A binder for this site faced a problem of mixed chemistry: a helical surface where greasy side chains lay among charged ones, bordered by loops with exposed backbone. It had to cover the nonpolar patches without stripping polar groups of water and leaving them unpaired. The target was a response regulator receiver domain-containing protein from Methylocapsa palsarum, and the binder was a nanobody. Every structure here was a model, and every gain, loss or lack of effect was calculated rather than measured.

The target sequence was: MTPVSGLCLIVEDDPWIAFDLADYVSFSGYVLAGPFTTCRETLAYLKNQTPTLAIIDIKVLDGSSRLIIEKLTQKGVPFIIYSGYSRKHFTYTEIGSHTEWIQKPASAEKVLSAAERLLIPS

The starting nanobody was: QVQLVESGGGLVQPGRSLRLSCAASGYTISRRLMAWYRQAPGKQRELVASIYSDGSTKYADSVKGRFTISRDNGKNTVYLQMNSLKPEDTAVYYCNVGYPEYWGQGTQVTVSS

Computed backbone of the complex, before any changes:
């Protein structure tokens, strides 16, 4: 039986942050989806693919990640919102039990392990 | 191809200890999400312990303080140290690469007076 690697979606338009996340995530044994820098790219990917977990910025080059969040939620994918914005700008947004908000800056280690805890909560 | 082989199970008296091993081949375990599960007869498989990519760990409430998950990157092996064993710990124990998609044969642990 062919083993299945975890697939980690990264949506981030800051090239330094995207590189740091991608490097750590890849080194931790995940296959990368992305990094994508736009909602358009990301939604095209999600049309036919379902990642194991995701790390997404709340805002990217072509606007808010709202539709990405909706799609990931519909697919049941656990994800981290990794944002330079305060959560209180989005307090009405439906952040469910499959989601955690981490405000930038944070280490790639913290961000990935938080996503993993959503995947295997206990 | 990935292969996970569990070992170290056995029959022990209550209060004794066992150390389970999960040797990986075709897969490097360092910095990767790994977990131990167990399944008792007639029960659903349950998560026992996990070790995350940053090295942090988490335990089911029923084993907290008694069990310790760890890994040895040099031996490409994950361990479950099980202390103060109780009859309710009796189960087949499985290691997992962070997904419920692949399960090895497991190793039987029986705790009986």
């Amino acid at each position: 039986m062919t083993p299945v690697s975890g697939l980690c979606l990264i949506v981030e338009d800051d090239p330094w942050i995207a590189f740091d996340l991608a490097d750590y995530v890849s080194f931790s044994g995940y296959v990368l989806a992305g990094p994508f820098t736009t909602c358009r790219e990301t939604l095209a990917y999600l049309k036919n693919q379902t990642p194991t977990l995701a790390i997404i910025d709340i805002k990217v080059l072509d606007g808010s990640s709202r539709l990405i969040i909706e799609k990931l939620t519909q697919k049941g994918v656990p994800f981290i919102i990794y944002s330079g914005y305060s959560r209180k700008h989005f307090t009405y947004t439906e952040i469910g039990s499959h989601t955690e908000w981490i405000q930038k800056p944070a280490s790639a280690e913290k961000v990935l392990s938080a996503a993993e805890r959503l995947l295997i909560p206990s | 191809q990935v292969q996970l082989v569990e070992s170290g199970g056995g029959l022990v008296q209550p209060g004794r200890s066992l150390r389970l091993s999960c040797a990986a081949s075709g897969y490097t375990i360092s910095r990767r999400l790994m977990a131990w599960y167990r399944q008792a007869p007639g029960k659903q498989r349950e998560l026992v312990a996990s070790i995350y990519s940053d090295g942090s760990t988490k335990y089911a409430d029923s084993v907290k303080g008694r069990f310790t998950i760890s890994r040895d990157n040099g031996k490409n092996t994950v361990y479950l140290q099980m202390n103060s064993l109780k009859p309710e710990d009796t189960a087949v124990y499985y290691c997992n690469v962070g997904y419920p998609e692949y399960w090895g044969q497991g190793t039987q642990v029986t705790v009986s007076s």

Numbering ran sequentially along each chain, not by an antibody scheme. Each variant was compared with the parent sequence, meaning the best design up to that point.

We began with R31->S and R32->N in CDR1, plus Y102->F in CDR3. The arginines had rested against target F27, S28 and G29, while the tyrosine grazed target M1. The combination was predicted to be deleterious. No reliable binding geometry emerged; shortening both arginines may have cost their reach, but the three mutations could not be separated.

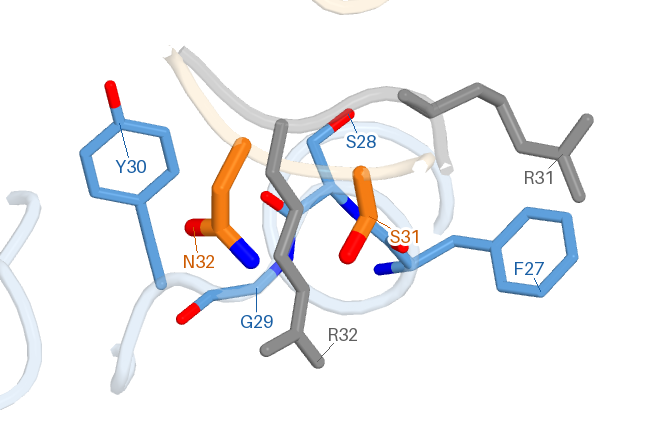
R32->N and R31->S are overlaid on the earlier pose near target F27, S28 and G29, with old side chains gray, new ones orange and target residues blue. Throughout, dashed lines are the polar contacts of just the one model drawn; only those that persist from model to model count as bonds in the text.

In CDR2, D54->Y replaced an aspartate that touched and hydrogen-bonded to target S113. This was computed to be unfavorable, and the binder's placement became uncertain. A large ring probably suited this polar spot less well than a compact carboxylate.

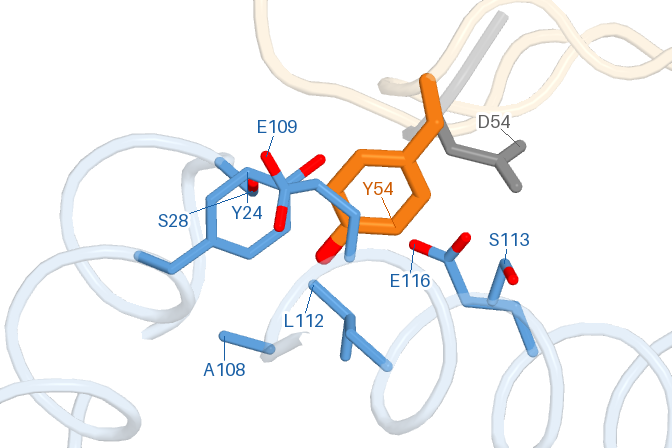
D54->Y is overlaid on the earlier pose near target E109, L112 and S113.

Nearby, binder Y52 lay against target E116 and R117 and hydrogen-bonded to the backbone of I120. Y52->E was predicted to be damaging. The model offered no dependable complex, plausibly because a broad ring had given way to a negative charge beside target E116.

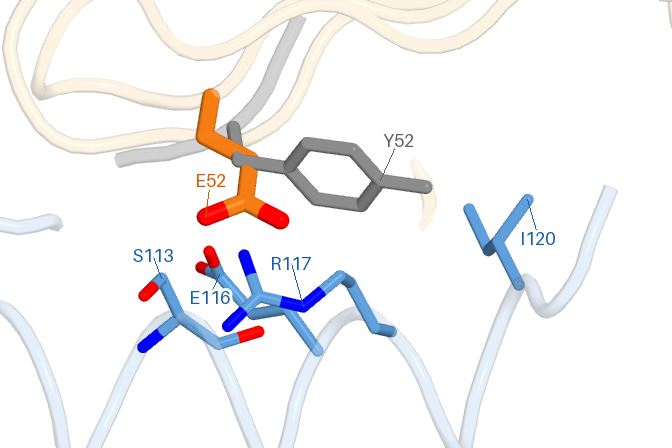
Y52->E is overlaid on the earlier pose beside target E116, R117 and I120.

L33->G removed a CDR1 side chain that nestled against target E116 and I120. The computed effect was unfavorable, with no trustworthy pose. Glycine presumably left a nonpolar space unfilled and may have loosened the loop.

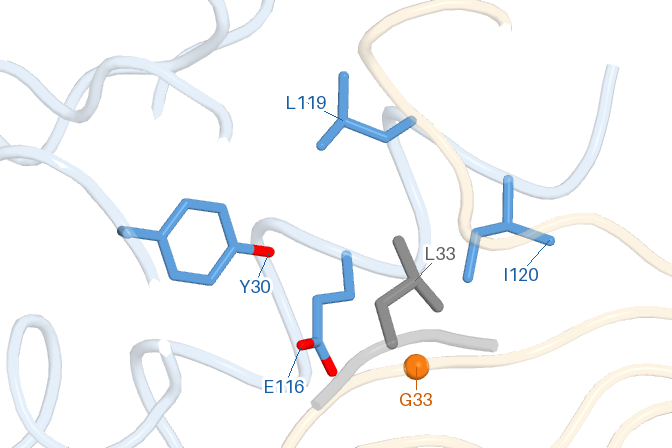
L33->G is shown with target E116, L119 and I120.

L33->Y put a larger residue against the same two target side chains. It too was predicted to be deleterious, and the docking was again unresolved. Together, the two results suggested a space that suited leucine's size and shape.

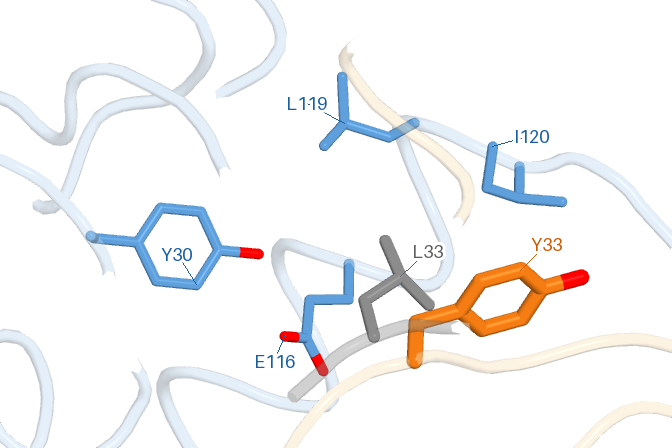
L33->Y is shown with target Y30, E116, L119 and I120.

R31->S was then made alone, shortening the side chain that had leaned on target F27 and S28. The prediction was a damaging effect, without a credible pose. Arginine's long hydrocarbon stem can lie along an aromatic ring, and serine likely fell short.

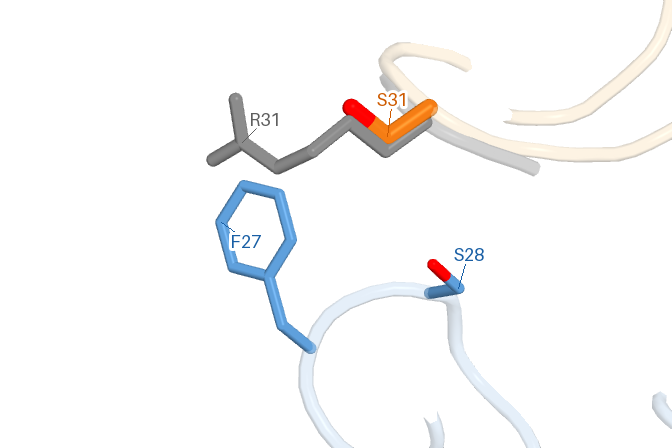
R31->S is shown beside target F27 and S28.

Another variant combined R31->Q, D54->Y and S56->W. The old residues had met target F27 and S28, bonded to target S113, and brushed target R117, respectively. This set was computed to be unfavorable and gave no settled complex. D54->Y had already been deleterious alone, so little could be concluded about its companions.

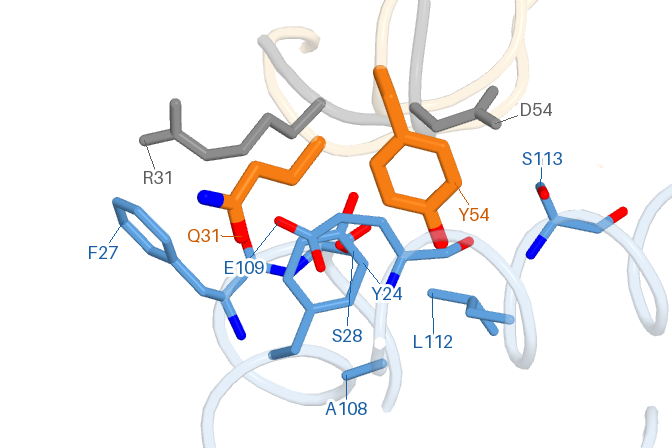
D54->Y and R31->Q are overlaid on the earlier pose near target F27, S28 and S113.

Next came I29->S, R31->K and Y52->F. Binder I29 had no persistent contact, R31 lay on target F27 and S28, and Y52 spanned target E116, R117 and I120. The variant was predicted to be beneficial and became the parent sequence. Binder F52 gave up the hydrogen bond but pressed against all three target residues, K31 still reached target F27, and S29 skimmed target G29. Binder R32 now bonded to the target backbone at S28 and G29 and touched target Y30. Keeping a ring and a long stem may have allowed this resettling, though no single mutation could take the credit.

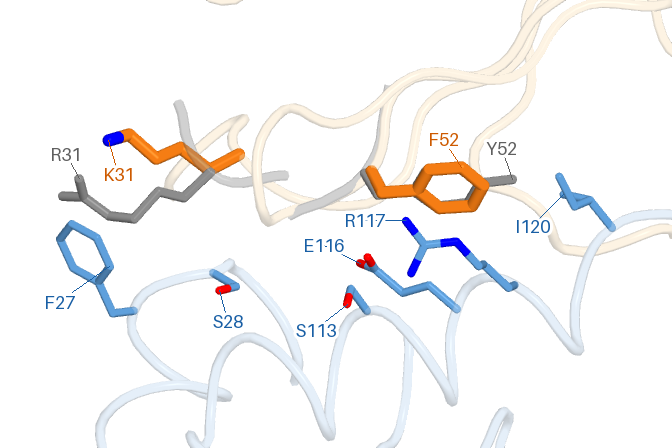
Y52->F and R31->K are shown with target F27, E116, R117 and I120.

T28->A and S30->G trimmed two CDR1 residues that had no lasting contact with the target. The pair was predicted to be advantageous and was carried forward. Binder A28 remained unengaged, and G30 only brushed target S28 and G29. These contacts did not explain the gain, although smaller residues might have eased the loop's fit.

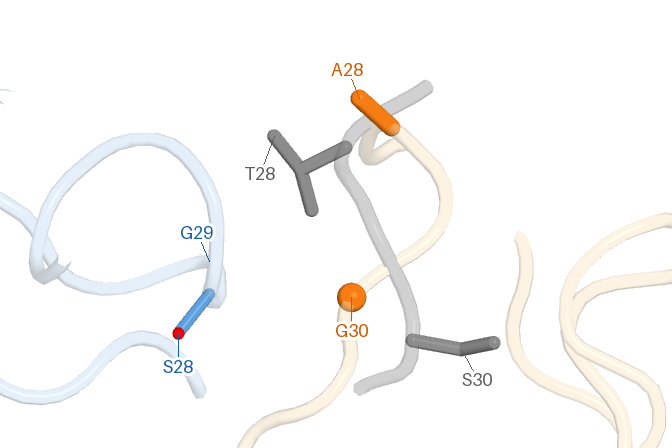
S30->G and T28->A are shown near target S28 and G29.

K58->N shortened a CDR2 lysine that hydrogen-bonded to the backbone of target P121. The result was computed to be unfavorable. Asparagine merely grazed target R117, and added contact between binder Y99 and target T52 did not compensate. Lysine's length was probably needed to reach that carbonyl.

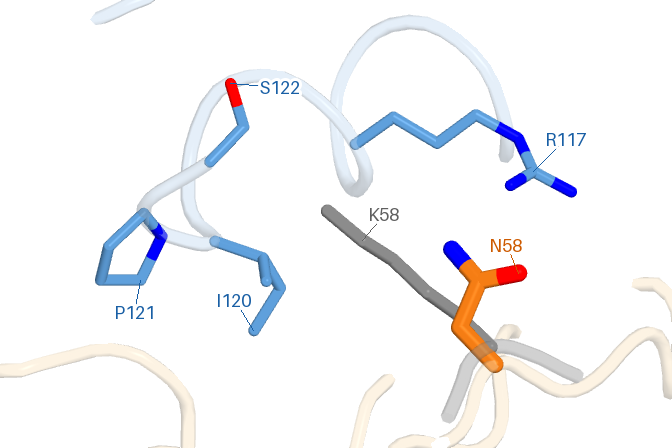
K58->N is shown with target R117, P121 and S122.

Binder S53 touched target L112, hydrogen-bonded through its backbone to target Y24 and E116, and made a further bond to E116. S53->M was predicted to be severely damaging. No convincing pose remained. Methionine lacks the hydroxyl and was likely too bulky for so close a polar fit.

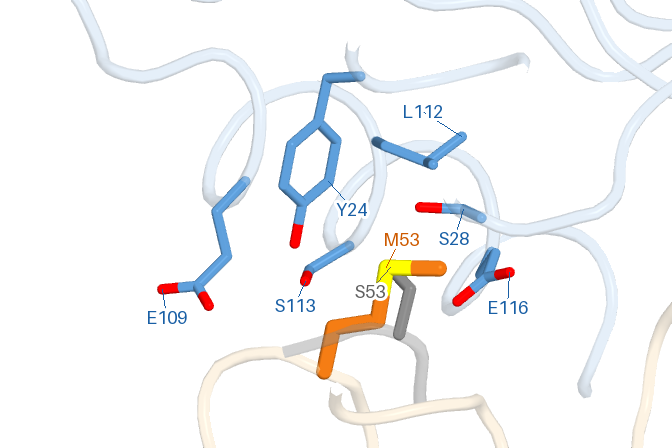
S53->M is shown among target Y24, L112 and E116.

L33->S and F52->R were made together. The leucine had contacted target E116, L119 and I120, with a backbone bond to E116, and the ring had covered target E116, R117 and I120. The pair was computed to be strongly unfavorable. The binder adopted a different pose, with S33 bonding to target D20 and R52 skimming target D20, D23 and Y24. Making both residues polar seemed to remove the nonpolar anchor at the original site.

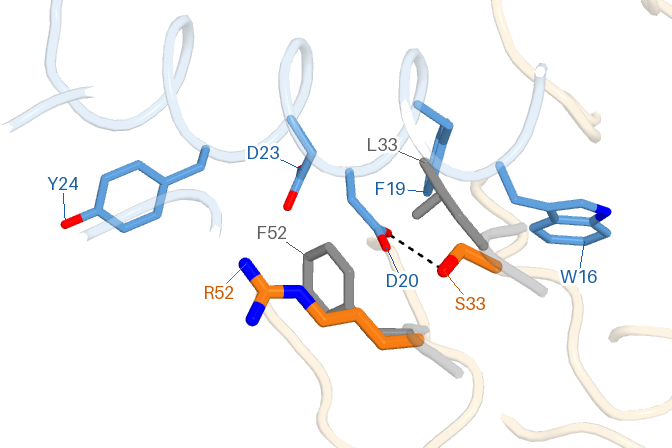
L33->S and F52->R are shown with the old binder laid onto the new pose, near target D20, D23 and Y24.

In CDR3, Y99->I replaced a ring that by now only lightly touched target P3 and T52. A beneficial effect was predicted, and this became the parent sequence. Isoleucine settled against target V4, while binder R32 gained a bond to the backbone of target S5. A compact, branched side chain may have fitted this terminal stretch more comfortably.

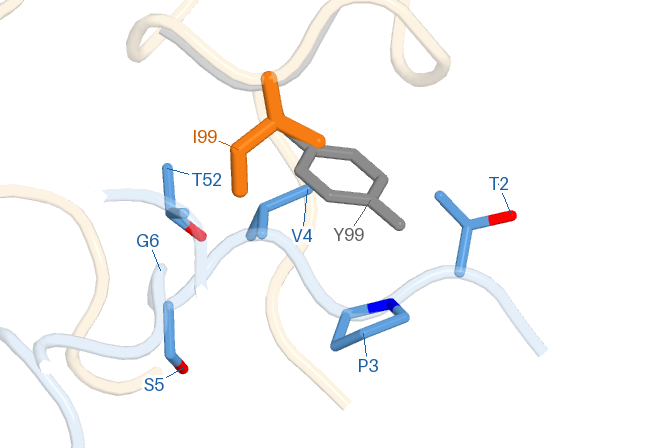
Y99->I is shown with target P3, V4, S5 and T52.

Its neighbor, binder P100, had no steady partner. P100->D was predicted to be deleterious. The aspartate hydrogen-bonded to target S5, and binder R32, L33 and I99 gained contacts, but binder V2, I99 and Y102 all lost target V4. Extra polar bonds apparently did not repay the loss of that nonpolar cluster, or perhaps of proline's rigidity.

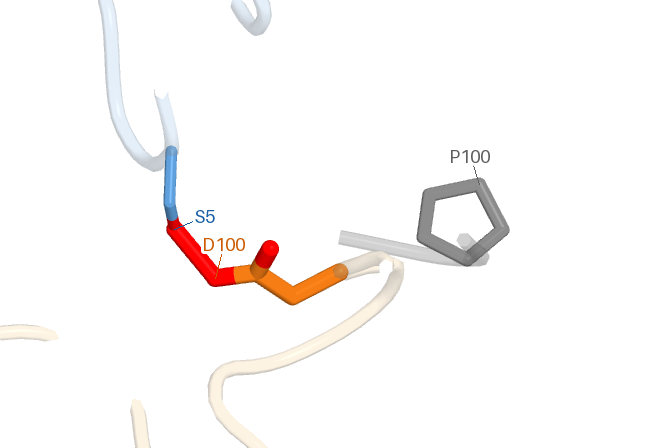
P100->D is shown beside target S5.

We then saw L33->S, S53->G and I99->F combined. Binder L33 had covered target E116, L119 and I120, S53 had engaged target Y24, L112 and E116, and I99 had met target V4. The variant was computed to be unfavorable. The pose shifted: binder S33 bonded to target E116, the G53 backbone bonded to target S113, and F99 lay against target S5, G6, Y30 and T52. The ring's wider contact probably could not offset the weakened center, though individual effects were unresolved.

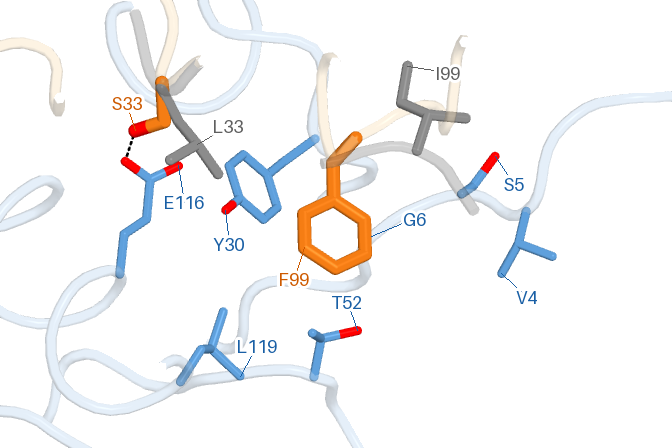
I99->F and L33->S are shown with the old binder laid onto the new pose, near target G6, Y30, T52 and E116.

Y27->M changed a CDR1 residue with no stable contact, and the accompanying G98->R changed a CDR3 glycine that grazed target T52 and L119. Together they were predicted to be highly damaging. The methionine stayed unengaged, while the arginine touched target L119 and bonded to its backbone. Binder I99 found additional partners, but V2 lost target V4, and R32 lost target S5 and Y30. The arginine may have wedged the loops out of position, although a structural role for the tyrosine was also possible.

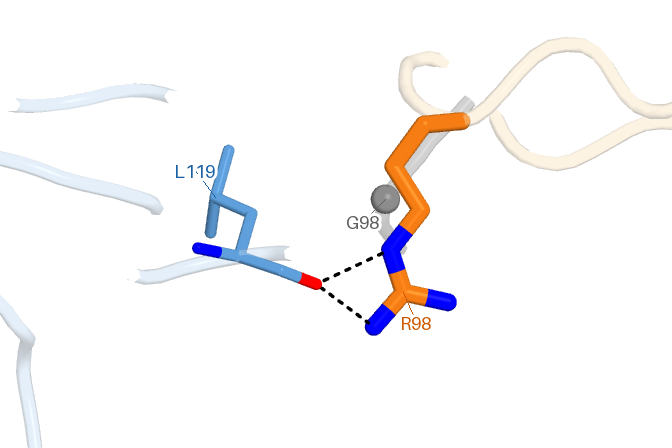
G98->R is shown beside target L119.

I99->V took one carbon from the side chain resting on target V4. This was predicted to be neutral, and the parent sequence kept isoleucine. Valine lightly touched target P3, V4, G6 and T52, while binder Y102 picked up target P3. Either compact, branched residue appeared adequate.

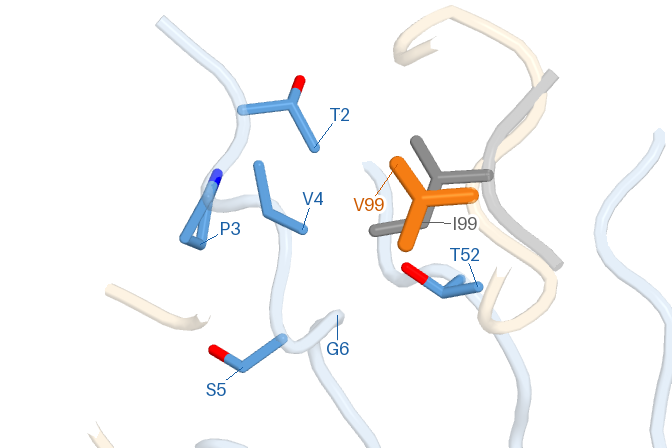
I99->V is shown with target P3, V4, G6 and T52.

V97->F enlarged a CDR3 residue that had only glancing contact with target V4. The mutation was computed to be favorable and was retained. The ring itself made no steady target contact, and binder I99 left target V4. However, binder Y27 now met that valine, and A28 touched target G29 and bonded through its backbone to target S5. The benefit was probably indirect, with the ring repositioning CDR1 from within the nanobody.

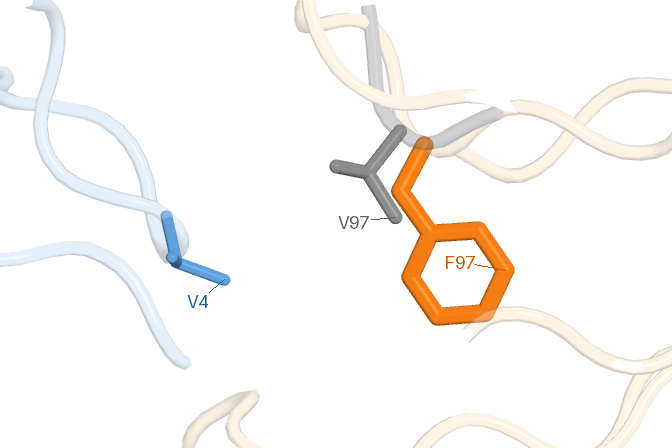
V97->F is shown near target V4.

A28->P, F52->L and I99->L came as a group. Binder A28 had engaged target S5 and G29, F52 had covered target E116, R117 and I120, and I99 now touched target G6. The predicted effect was strongly deleterious. Binder P28 lay against target G29 and V31, L52 kept only target R117, and L99 met target S5 and T52. Binder K31 and R32 gained backbone bonds to target S28, but V2 and Y27 lost target V4, and the bonds to target S5 disappeared. Proline's missing amide hydrogen and leucine's smaller face at position 52 were plausible causes, though neither was isolated.

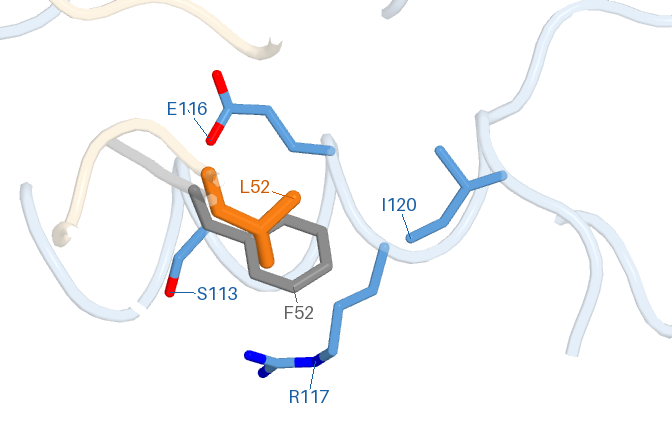
F52->L is shown with target E116, R117 and I120.

The best design overall was therefore the V97->F variant, which also carried T28->A, I29->S, S30->G, R31->K, Y52->F and Y99->I. It was predicted to be far more favorable than the start, with a confidently modelled interface.

Its sequence was: QVQLVESGGGLVQPGRSLRLSCAASGYASGKRLMAWYRQAPGKQRELVASIFSDGSTKYADSVKGRFTISRDNGKNTVYLQMNSLKPEDTAVYYCNFGIPEYWGQGTQVTVSS

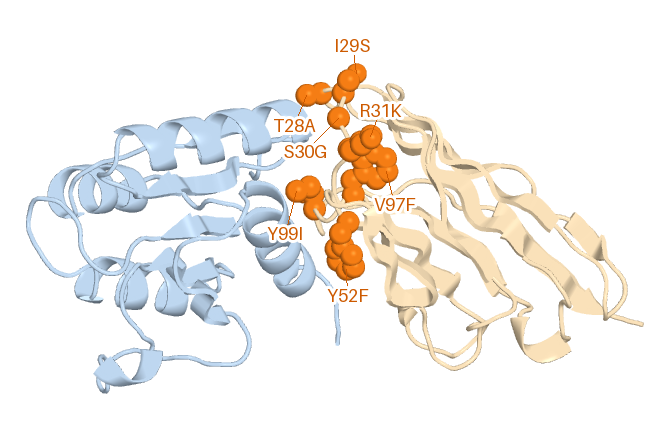
The whole final complex is shown with the target pale blue, the binder pale orange and side chains that differ from the start as orange spheres.

What did this target want from a binder? The predictions favored a nonpolar center: leucine at binder position 33 against target E116, L119 and I120, and an aromatic ring at 52 across target E116, R117 and I120. Beside it they favored precise polar partners, with a small serine at 53 bonding to target Y24 and E116, aspartate at 54 bonding to target S113 and forming a salt bridge with R117, and a long lysine at 58 reaching the target P121 backbone.

At the other edge, the models favored binder V2, Y27 and Y102 gathered around target V4, with binder A28 and R32 bonding to the target's loop near S5. The preferred design had small residues at binder positions 28 to 30, a long side chain at 31, phenylalanine at 97, a compact branched residue at 99 and proline at 100. The predictions argued against bulk at 53 or 54, charge at 52, a much smaller or larger residue at 33, and new polar contacts gained at the expense of the packing around target V4.